Side-chain replacements in a nanobody against a NUDIX protein

The target was a NUDIX domain-containing protein from unclassified Caldilineaceae, possibly a single domain of the full protein.

Target sequence: MRSAEGPPHETFPVTVSREYPPAPLVAVAAVVVDGDGRILMVERGRPPSQGMWALPGGLLDLGEPVRAGVAREVLEETGAEIEIVDLVDLFEPIHRDATGRIRYHYVVIDFWAHYRGGDVAAADDVDDVAWVSVTKLEDLPMEEETRQVVRKAHARWRQASGELNTPPS

The binder was a nanobody of 119 residues, numbered here sequentially rather than by an antibody scheme.

Starting sequence: QVQLQESGGGLVQAGGSLRLSCAASGYDFSKLNMAWYRQAPGKEREFVAAILINRKTQYADSVKGRFTISRDNAKNTVYLQMNSLKPEDTAVYYCAAVLVRRFGNEQYWGQGTQVTVSS

A model of the two together, with the target as the first chain:
């Protein structure tokens, strides 16, 4: 029996349910952009959603800063090493079941980042990884919310790249 | 809420064919991933086939080459064409829909339709 004065550092042995969670779940994702403005995307590997494309990301671990978490998830899923630039968006889906109970509640922190290295290959629970031009987002099956955050991040990348490449007048 | 209504089940002799239909309502059908599952008495419900919003298909190994899933987005309907039926295919067949969301996918089920394959 331990007092509150100094418990040891321990991992929780309990898996937190994503459905009907006891608290909002925090997730992180990144729009990773290469030098040509292409976006790093991953293909989901589990039926019935196998073949759907998404951003690399996942749940934040307890005790993990958000920037460390997104870099970890991108590396685990794709092998990419990234330089996180800035927050793009905060996405807060709240979904209720037919009785009005909160079935899902996420807080999703979307960053944009530069690709800086690593051998990009599908890993972990993803089936494929690809560099996707923003003009071809509509050709891949993905949620409209995902397309929206990609477009926001790409616009920020264009502005940053244009500022670097446009001579002062 | 998504509502699903299966039809087309019945009794058929081994080697025969049936076509199941599932009409969906209550949501934009073009945003639903559709699937068929089946459950024989005393067994766990098992995956049969799926068709995604981009029409990519997946099949359980036990039905590959015999069953074909398709969708008609204009009619809000998914189909399962079952050929070369075997007594082992006897089950209640359930239509399923996944409301595709970036987070918190939601799955809906029909009430099922009986398929009985006699030898």
């Amino acid at each position: 029996m331990r007092s509150a004065e100094g418990p040891p550092h321990e991992t929780f042995p309990v898996t937190v349910s994503r459905e009907y969670p006891p608290a909002p779940l925090v997730a992180v994702a990144a729009v990773v952009v290469d030098g040509d403005g292409r976006i790093l995307m991953v293909e989901r590997g589990r039926p019935p959603s196998q073949g759907m494309w998404a951003l690399p990301g996942g749940l934040l671990d307890l005790g993990e800063p958000v920037r460390a978490g997104v870099a970890r998830e991108v590396l685990e899923e794709t092998g990419a090493e990234i330089e996180i630039v800035d927050l793009v968006d905060l996405f807060e889906p709240i979904h209720r079941d037919a009785t009005g109970r909160i079935r899902y509640h996420y807080v999703v922190i979307d960053f944009w980042a530069h690709y800086r290295g690593g051998d990009v290959a599908a890993a972990d629970d993803v089936d494929d990884v690809a560099w996707v031009s923003v003009t071809k987002l509509e050709d891949l099956p993905m949620e409209e919310e995902t397309r929206q955050v990609v477009r926001k991040a790409h616009a920020r990348w264009r502005q940053a790249s244009g500022e670097l490449n446009t001579p002062p007048s | 809420q998504v509502q699903l209504q299966e039809s087309g089940g019945g009794l058929v002799q081994a080697g025969g064919s049936l076509r199941l239909s599932c009409a969906a309502s209550g949501y934009d059908f073009s945003k639903l991933n559709m699937a068929w599952y089946r459950q024989a008495p005393g067994k766990e419900r098992e995956f049969v086939a799926a068709i995604l919003i981009n029409r990519k298909t997946q099949y359980a190994d036990s039905v590959k080459g015999r069953f074909t899933i398709s969708r008609d987005n204009a009619k809000n309907t998914v189909y399962l064409q079952m050929n070369s039926l075997k007594p082992e295919d006897t089950a209640v067949y359930y239509c399923a829909a996944v409301l595709v969301r970036r987070f918190g996918n939601e799955q809906y089920w029909g009430q099922g339709t009986q398929v009985t394959v006699s030898s």

The site on the target included a loop running from P47 to Q50, a second loop carrying P141 and E143, and strands bearing the rings of F91, H95, Y104 and Y106 and the charges of E43, R44, R103 and D110. The nanobody initially met it with two of its binding loops, CDR2 and CDR3.

All structures and changes in binding came from computation, not measurement. Each variant was made from the incumbent, the best design so far, and compared with it.

The first variant combined K56I in CDR2 with R101N in CDR3. Binder K56 had formed a salt bridge with target E43, and binder R101 had rested against target H95. In this variant, the predicted bond with the target was far weaker than in the starting design. No reliable pose emerged. Isoleucine cannot form a salt bridge, which may have mattered, but the two effects could not be separated.

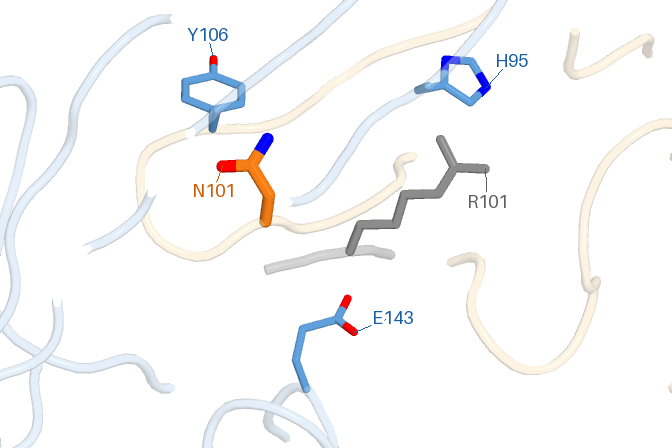
R101N is shown near target H95, Y106 and E143, with the old side chain gray, the new one orange and target residues blue. These views use one predicted model apiece and draw its polar contacts as dashes; the discussion ignores those that don't recur across predictions.

The next variant paired R101L with E106Y. Binder R101 had touched target H95, while binder E106 had lain against target R103 and paired with its charge. The predicted affinity trailed that of the incumbent. The binder could not be placed with confidence, so the loss of the charge pair was only a possible explanation.

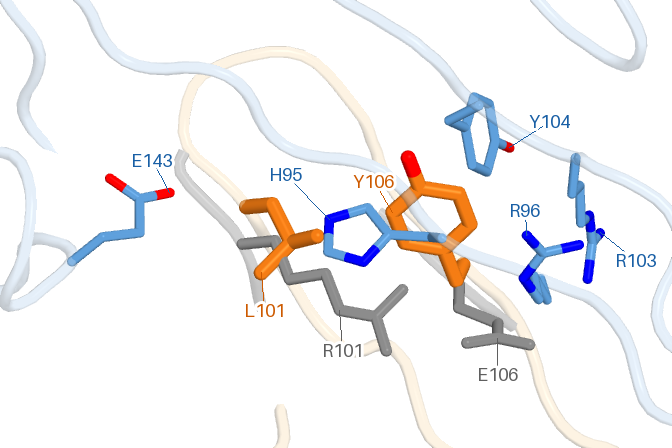
E106Y and R101L are laid onto the earlier design's pose, beside target H95, R96, R103, Y104 and E143.

G104V changed a CDR3 glycine that had only grazed target H95, Y104 and Y106. It was flagged for a large predicted gain in affinity and became the incumbent. The valine settled against target H95 and Y104. The pose shifted, bringing binder R102 against target T146 and binder N105 against target P48, although binder Q58 and R101 lost some packing. Glycine offers almost no surface to neighboring rings, so valine plausibly filled a gap, and its branched side chain may also have steadied the loop.

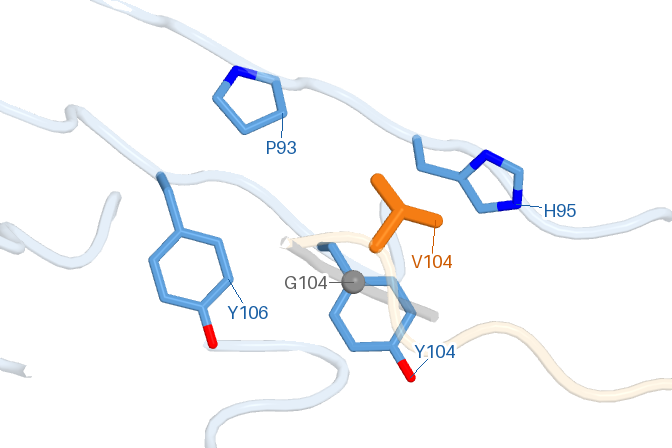
G104V is shown with target P93, H95, Y104 and Y106.

Q107D put an acid in place of a CDR3 glutamine that had brushed target P48. It left the modelled hold on the target far looser than the incumbent's. The aspartate formed a salt bridge with target R103, and binder R101 formed another with target E145. However, binder F103 came away from target F91, and binder V104 and R101 lost contacts with target H95. Charged groups pay a price for shedding water, and these new pairs apparently did not make up for what was lost.

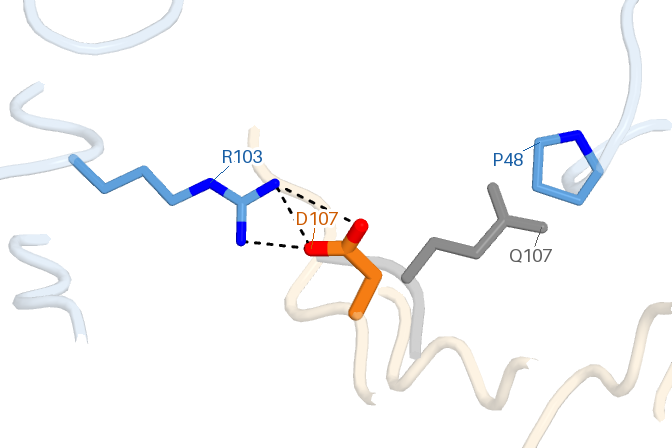
Q107D is shown with target P48 and R103.

R101I and E106I together removed two charges from CDR3. In the incumbent, R101 hydrogen-bonded to target H95, while E106 touched that histidine and bridged to target R103. The pair probably made little difference to binding, according to the prediction, and was not kept. In a shifted pose, binder I101 lay against target F91 and P93, and binder I106 against target H95, Y104 and Y106. This nonpolar packing may have been offset by polar losses, including the bridge from binder K56 to target E43.

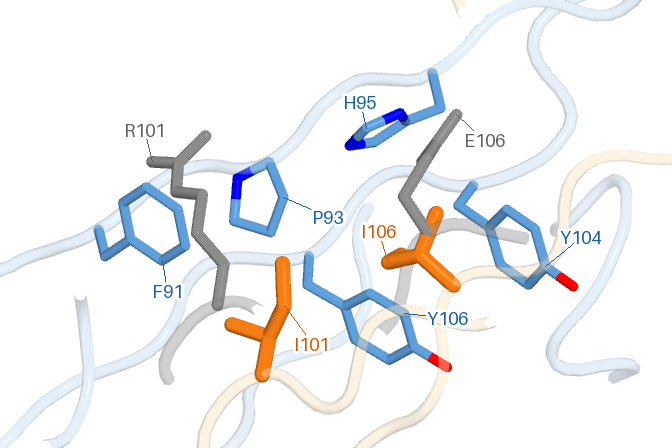
E106I and R101I are shown with target F91, P93, H95, Y104 and Y106, the old binder laid onto the new pose.

V98I and V100Y enlarged two CDR3 valines, the first of which had touched target P48 and the second target M52 and E143. In this variant, the computed bond with the target was far weaker than in the incumbent. There was no trustworthy pose to inspect. Crowding was a reasonable guess, though either replacement could have caused it.

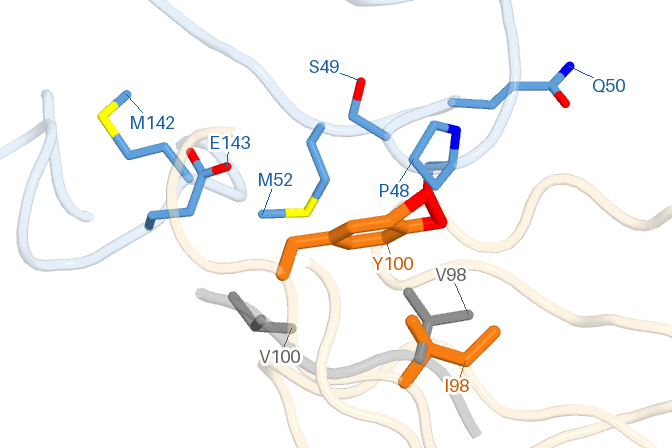
V100Y and V98I are shown with target P48, S49, Q50, M52, M142 and E143.

N105F and E106Y placed two aromatic rings side by side. Binder N105 had touched target P48 and made a backbone hydrogen bond to target Y104, while binder E106 had engaged target H95 and R103. The expected affinity fell far behind that of the incumbent. The pose was uncertain, but two adjacent bulky residues may have been more than the loop could accommodate here.

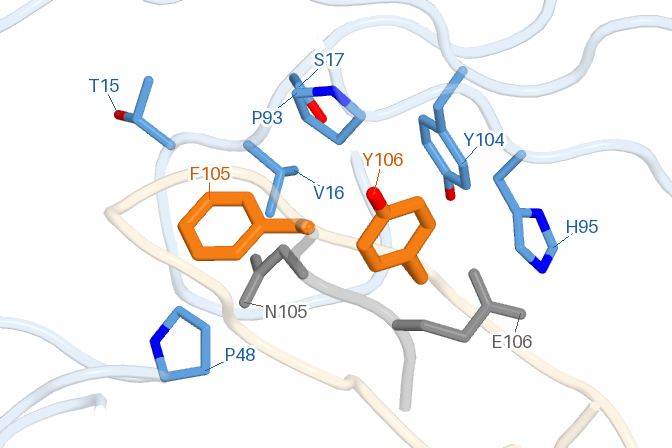
N105F and E106Y are shown with target T15, V16, S17, P48, P93, H95 and Y104.

N33P, L52R, R101S and E106F altered all three binding loops. Binder N33, in CDR1, had scarcely reached target M52, and binder L52 had lain against target G51 and P141. Binder R101 and E106 had both met target H95, with E106 also bridging to target R103. The set was flagged for a large predicted loss of affinity. The pose moved, and binder F106 found target P93, H95, Y104 and Y106, while binder S101 hydrogen-bonded to target E143. Binder P33 met target S49, but binder R52 made hardly any contact, and its CDR2 neighbors N54, K56 and Q58 all lost interactions. The damage to CDR2 may have outweighed the new contacts.

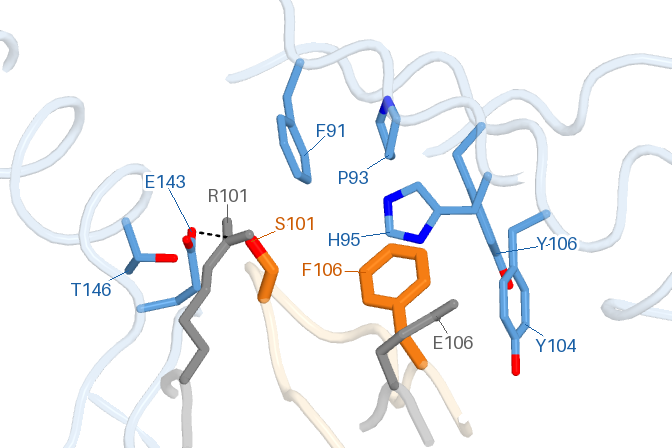
E106F and R101S are shown with target F91, P93, H95, Y104, Y106, E143 and T146, the old binder laid onto the new pose.

V100I added a single carbon to the valine that sat against target M52 and E143. It left the predicted hold far looser than the incumbent's. Isoleucine touched the same residues, and binder E106 gained a hydrogen bond to target H95, but binder R101 lost its own and binder L52 left target P141. These modest changes did not explain so large a drop. Together with the variant containing V100Y, the result suggested little spare room at this position.

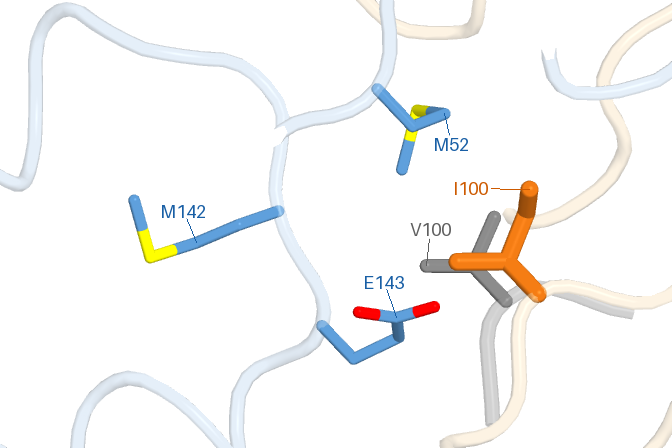
V100I is shown with target M52, M142 and E143.

Another variant combined F103Y, V104W, E106Q and Y108K. Binder F103 had nestled among target A27, F91, Y106 and V108, and binder V104 against target H95 and Y104. Binder E106 had bridged to target R103, while binder Y108 had skimmed target H95. The combination was predicted to impair binding severely. In a shifted pose, both new rings still found packing, but binder Q106 barely reached the target and K108 had no stable partner. Binder V100 and R102 also stopped packing against target E143. The larger rings may have displaced the loop, although no single cause was isolated.

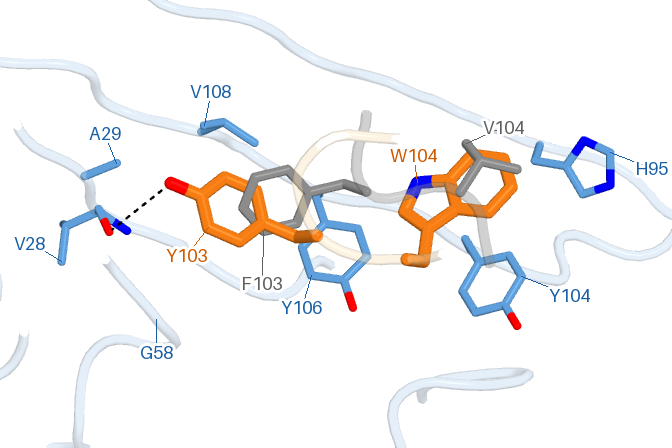
F103Y and V104W are shown with target V28, A29, G58, H95, Y104, Y106 and V108.

L99N and E106H replaced a CDR3 leucine that had grazed target H95 and the glutamate paired with target R103. In this variant, the modelled bond with the target was far weaker than in the incumbent. Binder N99 remained peripheral, and binder H106 hydrogen-bonded to target R103. The binder gained contacts around target P47 and P48, while its R101 and N105 lost others. The contacts offered no clear explanation.

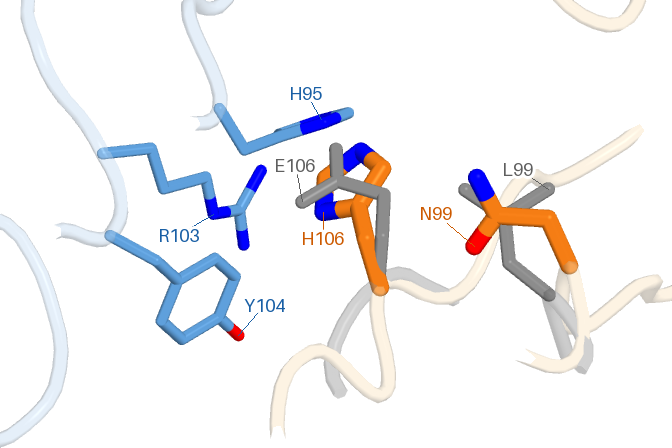
E106H and L99N are shown with target H95, R103 and Y104.

E106I was then tried alone, replacing the glutamate that lay against target H95 and R103. The predicted affinity roughly equalled that of the incumbent, which stayed in place. Isoleucine rested on target H95 and Y104, and binder F47 reached target P47, while binder L52, Q58 and V100 lost contacts. The salt bridge therefore seemed dispensable, at least when nonpolar packing took its place.

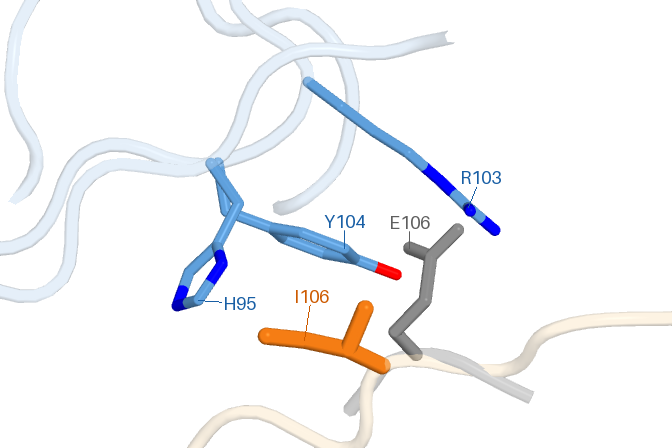
E106I is shown with target H95, R103 and Y104.

The next variant joined I53M and N105D to R101I and E106I. Binder I53, in CDR2, had only brushed target P141 and M142, and binder N105 had contacted target P48 and Y104. Binder R101 and E106 still engaged target H95 and R103, respectively. The set was flagged for a predicted gain in affinity, and all four replacements joined G104V in the incumbent.

With the pose shifted, binder D105 formed a salt bridge with target R44 and a hydrogen bond with target S49. Binder M53 met target M52, binder I101 met target F91, and binder I106 lay among target H95, Y104 and Y106. Because the two isoleucines had been about neutral as a pair, the gain seemed to need I53M, N105D or both. The aspartate's well-matched partners offered an attractive explanation, but it was never introduced alone.

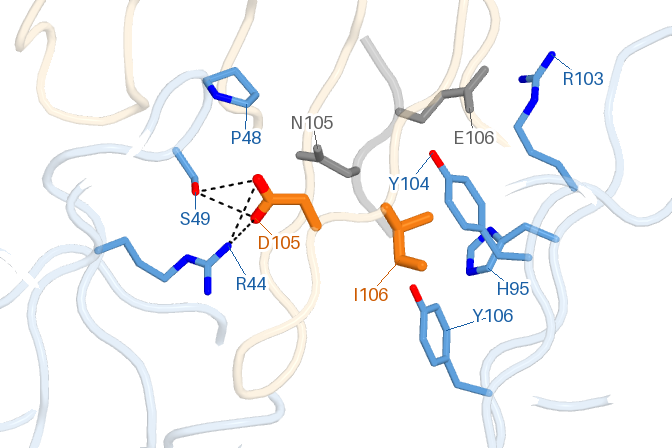
N105D and E106I are shown with target R44, P48, S49, H95, R103, Y104 and Y106.

L52F, Q58L, L99V and I106T came next. Binder L52 had lain against target S49, G51 and M52, and binder Q58 against target Q50. Binder L99 had touched target E143, and binder I106 the target's H95, Y104 and Y106. The replacements left the computed hold far looser than the incumbent's. The pose moved, with binder F52 meeting target M52 and P141 and binder V99 meeting target H95, but binder L58 and T106 made only glancing contact. Poorer packing at those two positions may have contributed.

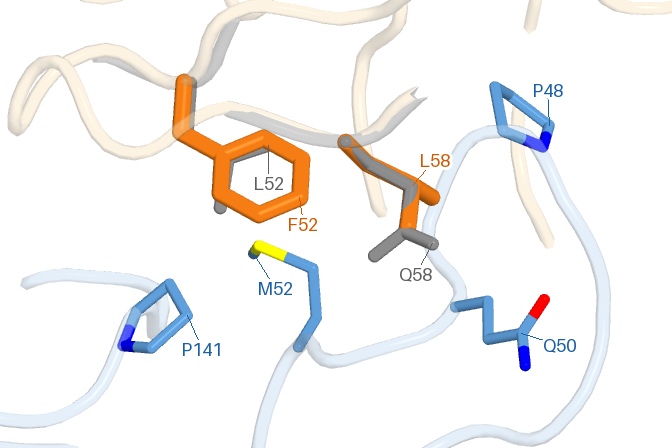
L52F and Q58L are shown with target P48, Q50, M52 and P141, the old binder laid onto the new pose.

N54H and D105P changed a CDR2 asparagine that touched target P141 and the aspartate that bonded to target R44 and S49. The pair was expected to impair binding greatly. Histidine kept the contact with target P141, whereas proline only skimmed target R18, R44 and Y106. Proline has no charge and restricts the backbone, which made it the likelier cause, though it was not tested separately.

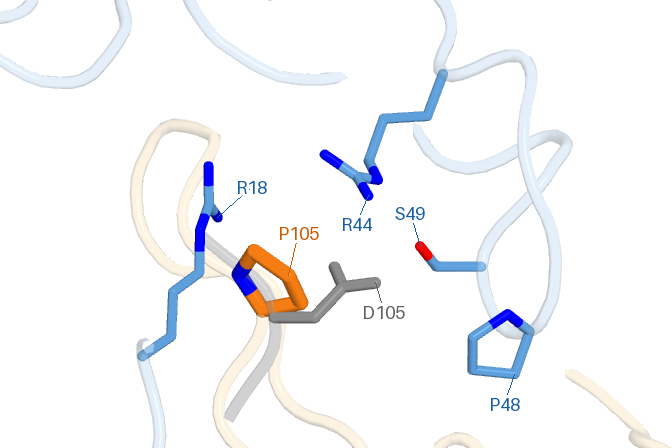
D105P is shown with target R18, R44, P48 and S49.

D105N and I106T replaced that same aspartate, the partner of target R44 and S49, and the isoleucine lying among the target's rings. In this variant, the predicted bond with the target was far weaker than in the incumbent. No dependable pose was found. Asparagine resembles aspartate in shape but lacks its charge, and threonine offers less nonpolar surface than isoleucine, so either or both could have been responsible.

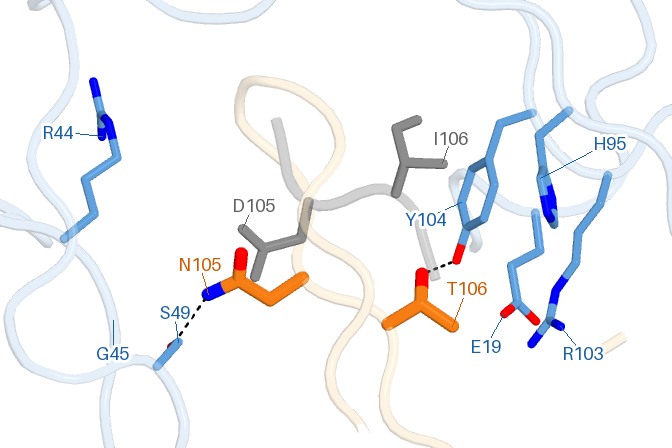
D105N and I106T are shown with target E19, R44, G45, S49, H95, R103 and Y104.

N33V and Q58N changed a CDR1 asparagine that rested on target M52 and a CDR2 glutamine that rested on target Q50. The predicted affinity exceeded that of the incumbent, and both replacements were kept. Valine preserved the contact with target M52, while the shorter asparagine still touched target Q50 and added a hydrogen bond to its backbone. Binder L52 reached target P141 and binder I101 reached target P93, although binder L99 and V100 lost contacts with target E143. A nonpolar partner for methionine and a better-placed amide were both plausible contributors.

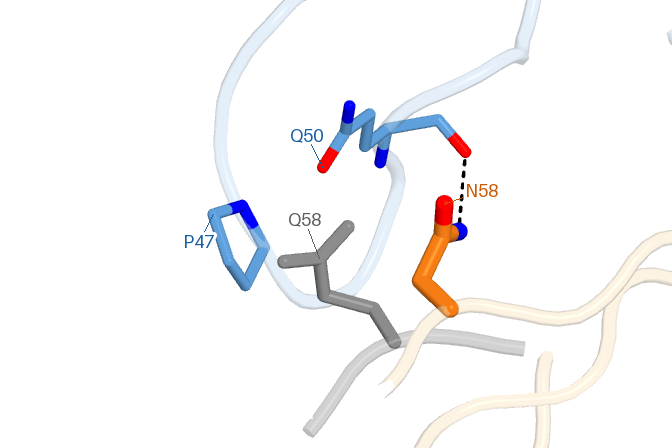
Q58N is shown with target P47 and Q50.

That variant was the best overall, carrying N33V, I53M, Q58N, R101I, G104V, N105D and E106I. It was predicted to bind far better than the starting design, and its interface was modelled with confidence.

Final sequence: QVQLQESGGGLVQAGGSLRLSCAASGYDFSKLVMAWYRQAPGKEREFVAAILMNRKTNYADSVKGRFTISRDNAKNTVYLQMNSLKPEDTAVYYCAAVLVIRFVDIQYWGQGTQVTVSS

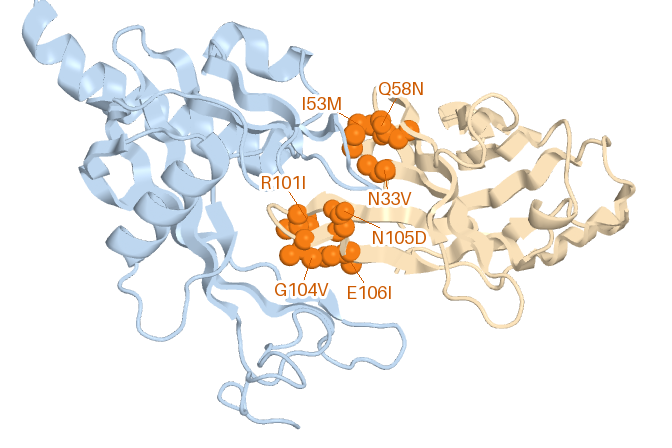
The whole final complex is shown with the target pale blue, the binder pale orange and the side chains that differ from the start as orange spheres.

The predictions favored a CDR3 that offered medium-sized, branched, nonpolar side chains to the target's rings: I101 against target F91 and P93, and V104 and I106 against target H95, Y104 and Y106. Of these, only the valine showed a gain on its own. Binder F103 lay against target A27, G57, G58 and V108. The favored design also paired binder D105 with target R44, binder K56 with target E43, and binder R102, which was never varied, with target D110.

Around that core, the predictions favored nonpolar binder residues at 33, 52, 53 and 100 against target M52, binder F47 and V98 against the target's P47 and P48 loop, and a short amide at binder 58 for the backbone of target Q50. They disfavored enlarging binder V100 or placing aspartate at binder 107. Variants with an aromatic ring or threonine at binder 106, or that removed the charge at 56 or 105, also fared worse, though always alongside other replacements. New salt bridges and larger side chains were not enough in themselves, and their predicted value seemed to depend on what they cost the rest of the interface.